Fitting a nanobody to an L7Ae-family protein

How does a binder grip a surface where oily and charged side chains lie side by side? Our target, the ribosomal protein L7Ae/L30e/S12e/Gadd45 domain-containing protein of Yanshouia hominis, offers a helix, a loop and a strand with just that mixture. Covering its hydrocarbon can also strip water from its charges, which then need new partners.

Target sequence: MKGNLLGLLNICRKAGKLKLGFDPAAASLGRDAQLLLFTADVSPKTKARMLQKAEGLPVKALDLTETSDTVYHTIGKRVAVMAVTDKGLAERAAALHSTDAQAVQTDTTNG

Starting nanobody: QVQLVESGGGLVQAGGSLRLSCAVSGRTSDVAVFGWFRQAPGKEREFVATINWFFGKTLYADSVKGRFTISRDTAKNMVFLQMNSLKIEDTALYYCAVDRPGPVALTTKASEYNYWGQGTQVTVSS

Folding the sequences together gives this model.
């Protein structure tokens, strides 16, 4: 299945389930954060700071191929870090990200 | 979509060493967790070692601690398993796996890894 990940994130935002920026995402950790998202242009220092705050928590994280400029155009705010706070929407976002990888998917789970 | 290809398996005498490599292709997340698992004939797949891609933190099965070392090369997109002091009991098909989008914490459960390589055979002889 192919989809629009940023479009889904905009749906999350309209539903009040997307934290935009470092401080709102950090505040959601240990509460309702389900998935951290980093833009392609996030600074390594910023990414490390967020991941250290998330260490040991039951939150997942992924790297977007889109930049903060693309996020600004689609979502309306220039940010490098976001968090999805709804489990179902987070699972959908992760699934869409997998299809955006553009690499040939190989099933290698025989064993 | 992530593709994992293991290499470096073979036949080795007990007490010997072997280095397994896992080439990672496709877009990988810096926040992924990679693992090595193994499966001997007639046995369940068992955890060997895991590494957090970003921080480099590691965790090992008790049966391999002190003998095996997991590592990664972020520039080459590779994960490695250095196996020293090999025992006959280490004979198995070795799999590289990744959990993506990965938990920030490490995981030892095979069911939590969603992409797997095809495996490389390690056979330890007396």
């Amino acid at each position: 299945m192919k989809g629009n990940l940023l479009g889904l994130l905009n749906i999350c935002r309209k539903a009040g389930k997307l934290k935009l920026g470092f401080d709102p995402a950090a505040a959601s950790l240990g509460r309702d954060a389900q998935l951290l998202l980093f833009t392609a242009d996030v600074s390594p220092k910023t990414k490390a700071r967020m991941l250290q705050k998330a260490e040991g928590l039951p939150v997942k994280a992924l790297d977007l191929t889109e930049t903060s400029d693309t996020v600004y155009h689609t979502i309306g705010k220039r940010v490098a870090v976001m968090a999805v706070t709804d489990k179902g929407l987070a699972e959908r976002a992760a699934a869409l990200h997998s299809t955006d990888a553009q690499a040939v998917q190989t099933d290698t789970t025989n064993g | 979509q992530v593709q994992l290809v293991e290499s470096g398996g073979g036949l080795v005498q007990a007490g010997g060493s072997l280095r397994l490599s896992c080439a990672v292709s496709g877009r990988t997340s810096d926040v992924a967790v990679f693992g090595w698992f193994r499966q001997a004939p007639g046995k369940e797949r068992e955890f060997v070692a895991t590494i957090n891609w970003f921080f480099g933190k590691t965790l090992y099965a008790d049966s391999v601690k002190g003998r095996f070392t997991i590592s990664r090369d972020t520039a080459k997109n590779m994960v490695f398993l250095q196996m020293n002091s090999l025992k006959i009991e280490d004979t198995a098909l070795y799999y590289c796996a990744v959990d993506r989008p990965g938990p920030v914490a490490l995981t030892t459960k095979a069911s939590e890894y969603n992409y797997w390589g095809q495996g490389t055979q390690v056979t330890v002889s007396s």

Numbering runs sequentially along each chain, without an antibody scheme. Every structure here is computed, and every change in binding reflects a model's assessment of the interface rather than a measurement.

At the start, the binder's CDR1 and CDR2 loops meet the target helix around Leu51, while CDR3 hydrogen-bonds to the target's backbone at Val59 and Ala61. Each variant is built on, and compared with, the best so far, called the working design. All substitutions are in the binder.

1. Problem: Would we regret ordering p.Val31Ile? Solution: No, predicted binding improves. In CDR1, valine touches the target's Leu51 and Ala61. With a shift in pose, isoleucine leaves Leu51, keeps Ala61 and reaches the target's Phe38, Lys47, Leu62 and Asp63. Its extra carbon plausibly fills the space between helix and strand better. This becomes the working design.

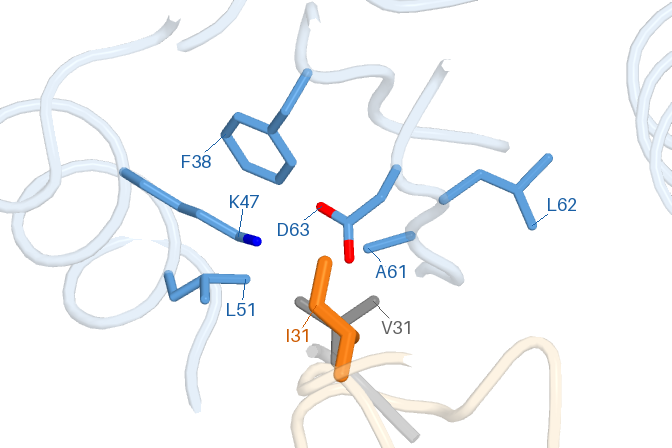
p.Val31Ile near target Phe38, Leu51 and Ala61, with the old side chain gray, the new one orange and target residues blue. In every panel, a dashed line is a polar contact in that particular model; some don't hold up in repeat predictions, and the text doesn't count them.

2. Problem: Would p.Arg27Tyr/p.Phe55Asp disrupt binding? Solution: Yes, severely, according to the model, which cannot place the binder reliably. Before the change, Arg27 in CDR1 hydrogen-bonds to the target's His97 and Asp63 backbone, and Phe55 in CDR2 covers the target's Leu51 and Gln52. Putting a carboxylate against leucine is probably costly, but either substitution could be responsible. We keep neither.

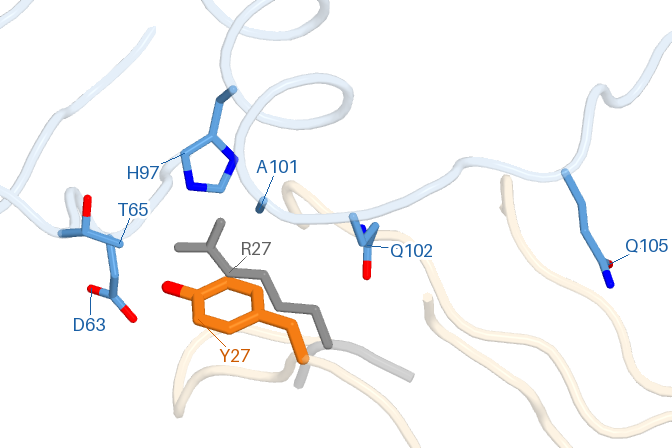
p.Arg27Tyr with target Asp63, His97 and Ala101.

3. Problem: Could you say whether p.Thr28Arg/p.Lys57Arg/p.Arg100Leu is favourable? Solution: Yes, the prediction is favourable. In CDR2, Arg57 preserves lysine's salt bridge to the target's Glu55 and also lies against that residue. Positions 28 in CDR1 and 100 in CDR3 have no stable contact before or after. The pose moves, costing binder Ile31 its contact with target Asp63 and binder Val104 its backbone bond to target Val59. We cannot apportion the credit, and all three enter the working design.

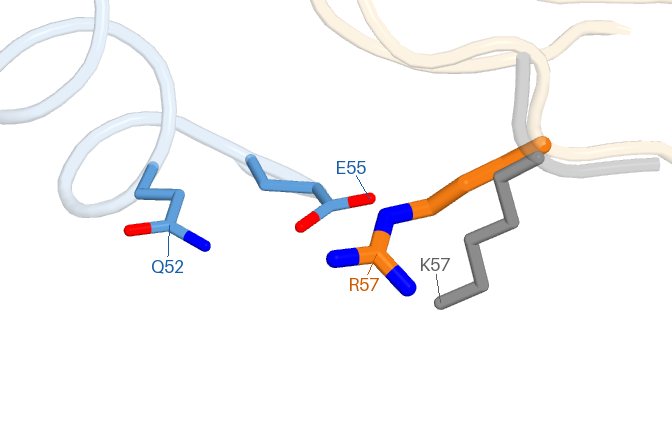
p.Lys57Arg beside target Gln52 and Glu55.

4. Problem: Is p.Phe54Ile/p.Phe55Tyr/p.Gly102Pro an order we would regret? Solution: Probably, since predicted binding falls steeply and no convincing complex emerges. The two CDR2 phenylalanines together cover the target's Lys47, Ala48, Leu51 and Gln52, while Gly102 in CDR3 pairs its backbone with target Ala61. Helix packing and strand pairing are altered at once, so we cannot assign blame. The working design stands.

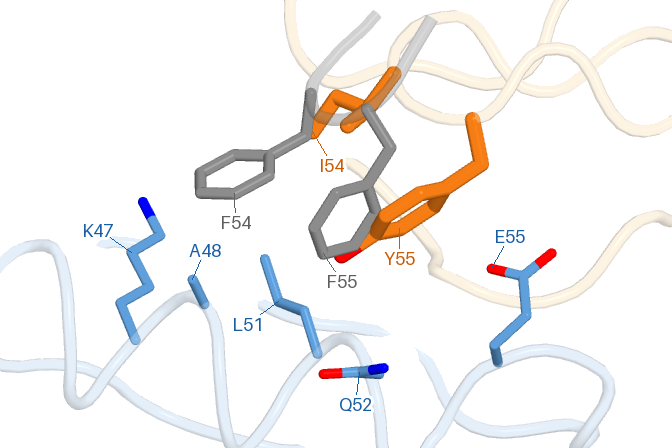
p.Phe54Ile and p.Phe55Tyr along target Lys47, Ala48, Leu51 and Gln52.

5. Problem: Does p.Phe55Tyr alone disrupt binding? Solution: Yes, the predicted loss is large, and the binder's position becomes uncertain. Phenylalanine rests against Ala48, Leu51 and Gln52 of the target helix. Tyrosine adds only a hydroxyl, so we might infer that this spot lacks the room or the partner for a polar tip. Phe55 stays.

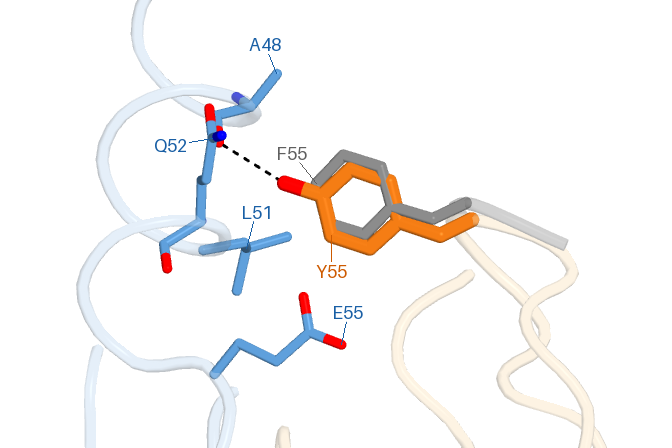
p.Phe55Tyr with target Ala48, Leu51 and Gln52.

6. Problem: May I ask whether p.Gly102Tyr is a favourable change? Solution: No, it is predicted to be highly unfavourable, leaving no dependable pose. Glycine bonds backbone to backbone with the target's Ala61. Having no side chain, it can approach closely and adopt angles other residues find difficult, and tyrosine may forfeit both advantages. We keep glycine.

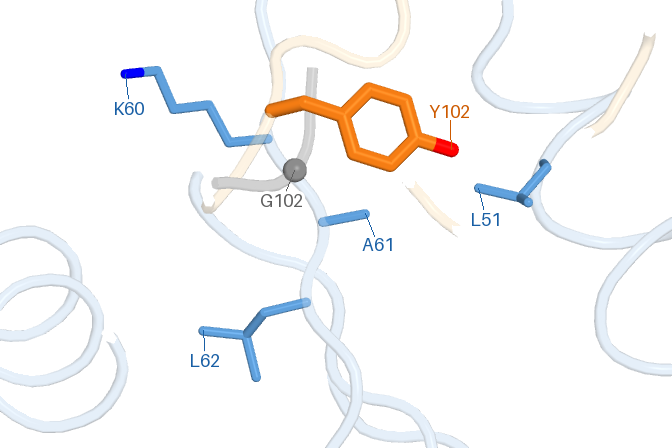
p.Gly102Tyr beside target Lys60, Ala61 and Leu62.

7. Problem: Would we be sorry to have ordered p.Arg28Ile? Solution: Probably, as computed binding gets far worse and the model settles on no credible arrangement. Arg28 has no lasting contact with the target, so the contacts do not explain this result. Arginine remains.

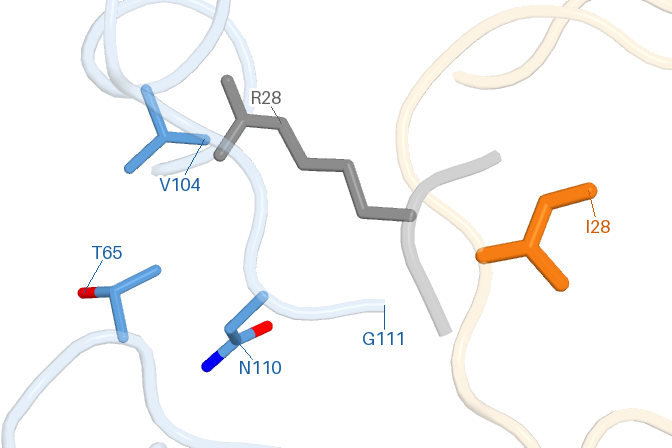
p.Arg28Ile with target Thr65, Val104 and Asn110.

8. Problem: Would p.Gly26Gln/p.Arg27Gln/p.Pro101Val disturb binding? Solution: Yes, modelled binding weakens. In CDR1, Gly26 only grazes target Thr106, Arg27 now has no regular partner, and neither glutamine finds one. In CDR3, Val101 extends proline's contact with target Leu62 to Ala94 and His97. Binder Ile31 gains target Leu62 and Asp63, while binder Ala105 loses target Gly56. Notice that wider contact need not mean a better prediction. We discard the set.

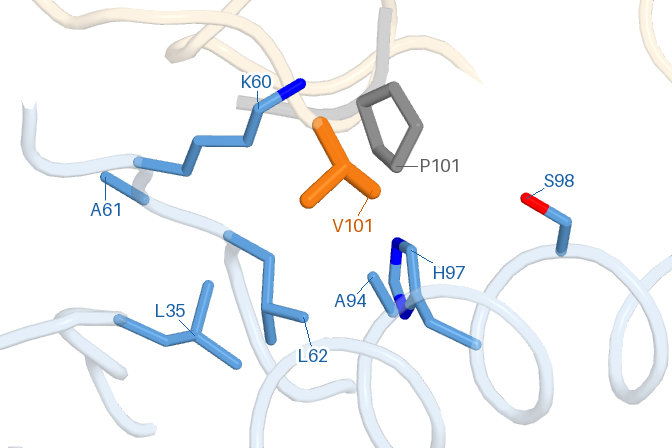
p.Pro101Val near target Leu62, Ala94 and His97.

9. Problem: Could you tell me whether p.Arg28Lys helps? Solution: It is predicted to be neutral. Lysine keeps the positive charge and leans against the target's Gln105, whereas arginine has no consistent contact. That peripheral touch apparently adds little, and the working design keeps Arg28.

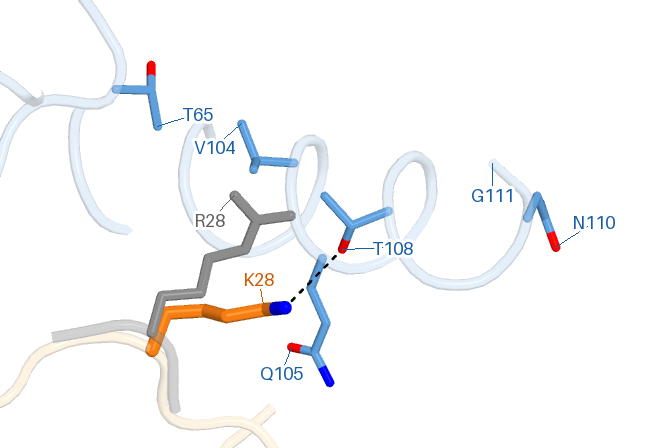
p.Arg28Lys near target Val104 and Gln105.

10. Problem: Is p.Gly26Tyr/p.Arg28Tyr something we would regret? Solution: Not really; predicted binding is about the same. Tyr26 gives up glycine's faint contact with target Thr106, and Tyr28 just brushes target Asp63. The salt bridge from binder Asp99 to target Lys60 disappears. Position 28 thus seems not to require a charge, at least alongside Tyr26. Neither tyrosine is retained.

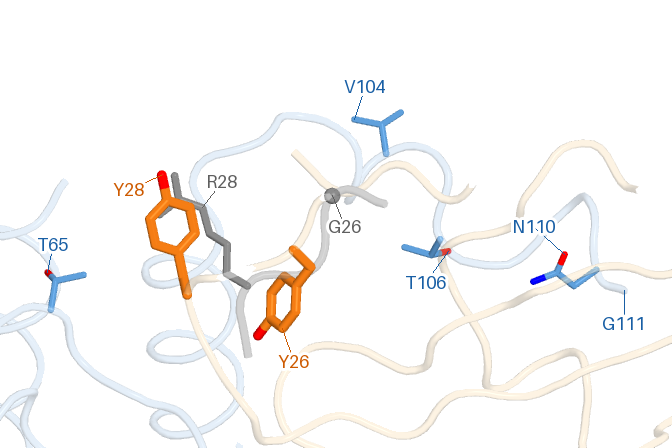
p.Gly26Tyr and p.Arg28Tyr with target Thr65, Val104 and Thr106.

11. Problem: Would p.Gly102Pro alone disrupt binding? Solution: Yes, the model predicts a large loss. Yet the backbone bond to target Ala61 survives, and binder Val104 regains its bond to target Val59. Binder Ile31 and Pro101 also pick up target Asp63 and Ala94, respectively. The Asp99 bridge to target Lys60 breaks, but it also breaks in the neutral variant 10, so contacts explain little. Since tyrosine fares badly too, the loop probably needs glycine's small size or flexibility. Gly102 stays.

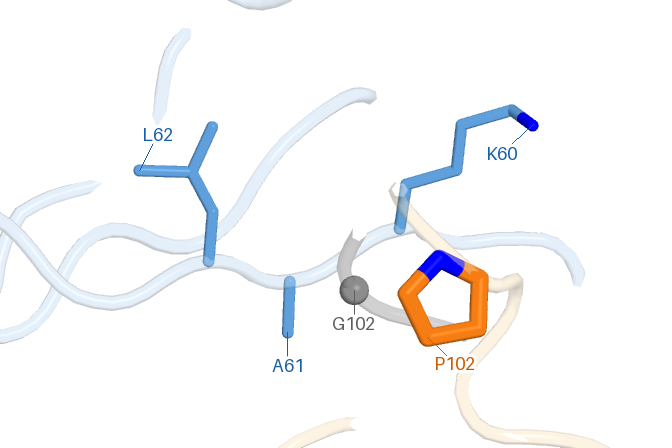
p.Gly102Pro against target Lys60, Ala61 and Leu62.

12. Problem: Might I ask whether p.Asp99Ser/p.Pro103Leu/p.Ala105Leu is favourable? Solution: No, the prediction is unfavourable. Within CDR3, Ser99 abandons aspartate's salt bridge to target Lys60, Leu103 meets that lysine where proline had no stable contact, and Leu105 touches target Gly56 as alanine did. The pose shifts, and binder Val104 loses target Glu55. Leaving the lysine with a greasy neighbour in place of a polar partner may hurt, though no substitution is isolated. We keep none.

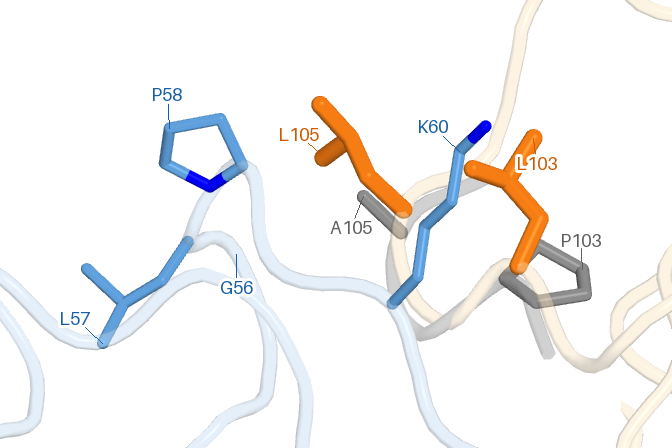
p.Pro103Leu and p.Ala105Leu near target Gly56, Pro58 and Lys60.

13. Problem: Would ordering p.Gly26Asp/p.Arg57Tyr be cause for regret? Solution: Probably, because predicted binding declines. Tyr57 still lies against the target's Glu55 but cannot form arginine's salt bridge, and Asp26 loses glycine's light touch on target Thr106. The binder moves, and its Val104 parts from target Val59. The lost charge pair is a plausible cause, though Asp26 may contribute. The working design is unchanged.

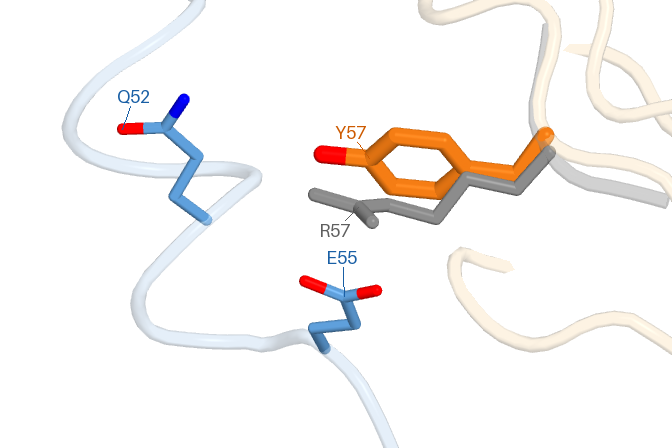
p.Arg57Tyr beside target Gln52 and Glu55.

14. Problem: Is p.Phe55Tyr/p.Pro101Ala disruptive? Solution: Yes, computed binding drops sharply, with no trustworthy placement of the binder. The original residues contact the target helix around Leu51 and the strand at Leu62, respectively. Tyr55 alone already gives such a result, so we learn only that Ala101 does not rescue it. Both are set aside.

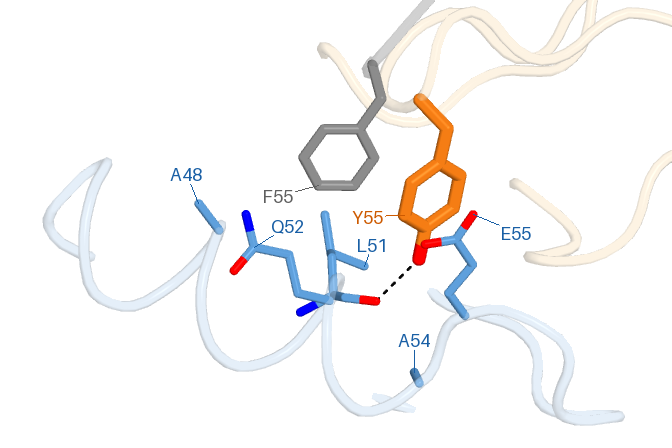
p.Phe55Tyr with target Ala48, Leu51, Gln52 and Glu55.

15. Problem: Could you say whether p.Asp30Ser/p.Ile31Thr benefits the interface? Solution: No, predicted binding is poorer. In CDR1, Asp30 forms a salt bridge with target Lys47 but sits near the like charge of target Asp63; serine hydrogen-bonds to both. Thr31 bonds to the backbone of target Ala61 and still touches Leu51, but loses isoleucine's contacts with Phe38 and Lys47. As the pose shifts, binder Arg27 bonds to target His97. The new hydrogen bonds seemingly cannot repay the lost packing and charge pair. Asp30 and Ile31 remain.

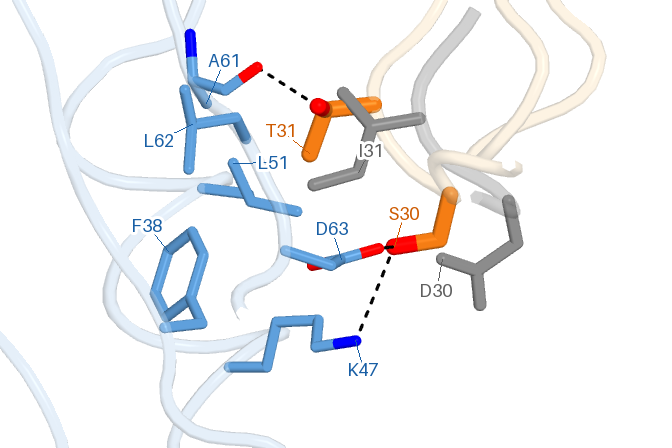
p.Asp30Ser and p.Ile31Thr among target Phe38, Lys47, Ala61 and Asp63.

16. Problem: Would we regret choosing p.Arg27Leu? Solution: No, binding is predicted to improve. Neither arginine nor leucine holds a persistent target contact here, so the contacts offer no explanation. An effect on the shape of CDR1 is conceivable, but only a guess. Leu27 joins the working design.

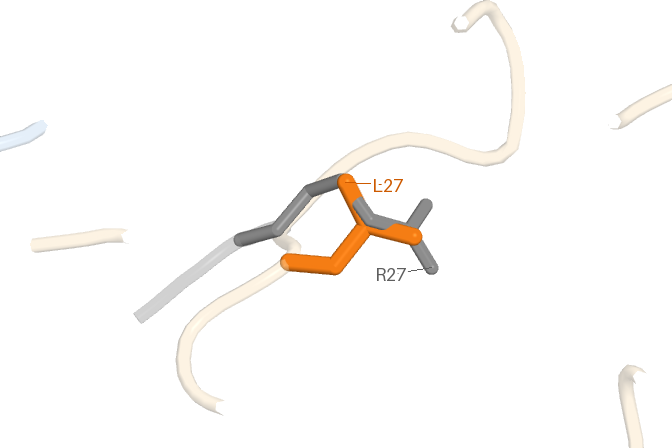
p.Arg27Leu, with no target residue close enough to be drawn.

17. Problem: Would p.Arg57Lys/p.Pro101Ser disrupt binding? Solution: No, it enhances predicted binding. Lys57 keeps the salt bridge to target Glu55, with less packing than arginine. Ser101 exchanges proline's contact with target Leu62 for a hydrogen bond to Lys60, perhaps standing in for binder Asp99, whose bridge is lost. Binder Ile31 trades target Leu51 for Leu62 and Asp63, binder Ser29 also reaches Asp63, and binder Ala105 leaves target Gly56. Neither substitution can be credited alone, and both are carried forward.

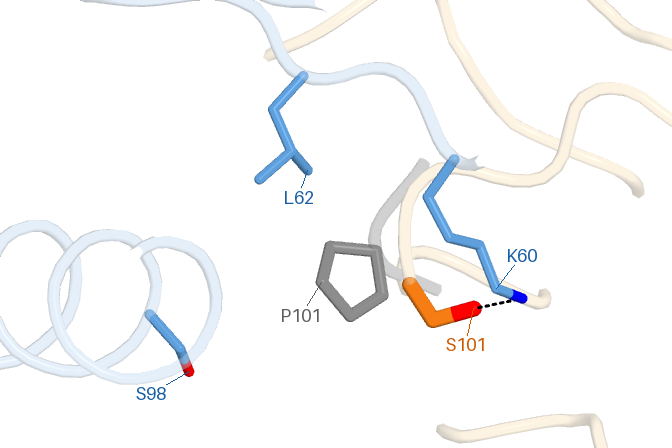
p.Pro101Ser near target Lys60, Leu62 and Ser98.

18. Problem: May I ask whether p.Phe55Tyr is favourable in this new setting? Solution: No, predicted binding worsens, though less drastically than in variant 5. Tyrosine keeps phenylalanine's contact with target Leu51 but loses Gln52, while binder Lys57 settles against target Glu55. Again the hydroxyl appears to suit this helix poorly, so Phe55 stays.

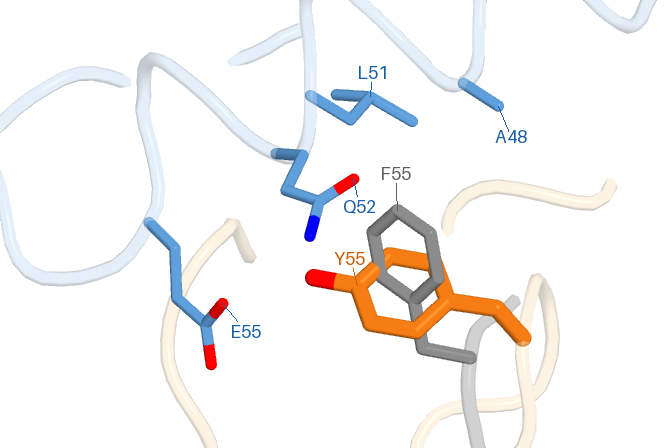
p.Phe55Tyr near target Leu51, Gln52 and Glu55.

The best design overall is variant 17, which differs from the start by p.Arg27Leu/p.Thr28Arg/p.Val31Ile/p.Arg100Leu/p.Pro101Ser. Its predicted binding is far better than the starting nanobody's, although the modelled interface carries only moderate confidence.

Final sequence: QVQLVESGGGLVQAGGSLRLSCAVSGLRSDIAVFGWFRQAPGKEREFVATINWFFGKTLYADSVKGRFTISRDTAKNMVFLQMNSLKIEDTALYYCAVDLSGPVALTTKASEYNYWGQGTQVTVSS

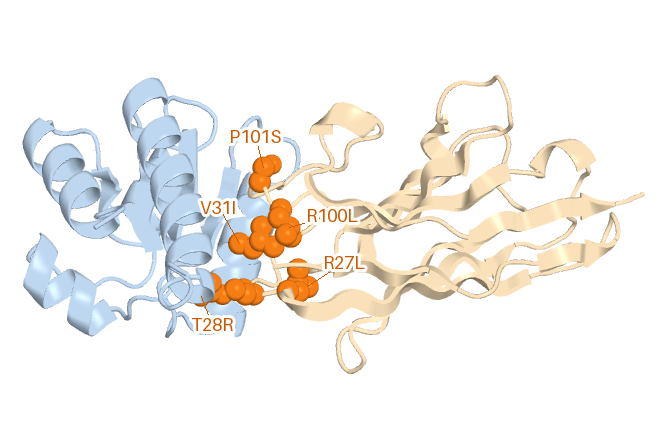
The final complex, with the target pale blue, the binder pale orange and side chains that differ from the start as orange spheres.

So what does this target want? The predictions favour hydrophobic cover for its helix and strand: isoleucine at binder position 31, reaching target Phe38 and Ala61, and phenylalanine at 55, over target Leu51 and Gln52. Binder Phe54 and Val104 extend that cover, though neither is tested alone. Glycine is favoured at 102, where the backbone pairs with target Ala61.

Around this core, the best design gives the target's charges polar partners: lysine at 57 for Glu55, where arginine also forms the bridge, aspartate at 30 for Lys47, and serine at 101 for Lys60. Evidence for these comes only from combined substitutions. Leucine is preferred to arginine at 27, for reasons the contacts do not reveal. The predictions argue against tyrosine at 55, tyrosine or proline at 102 and isoleucine at 28, and, more tentatively, against a polar residue at 31 or losing the positive charge at 57.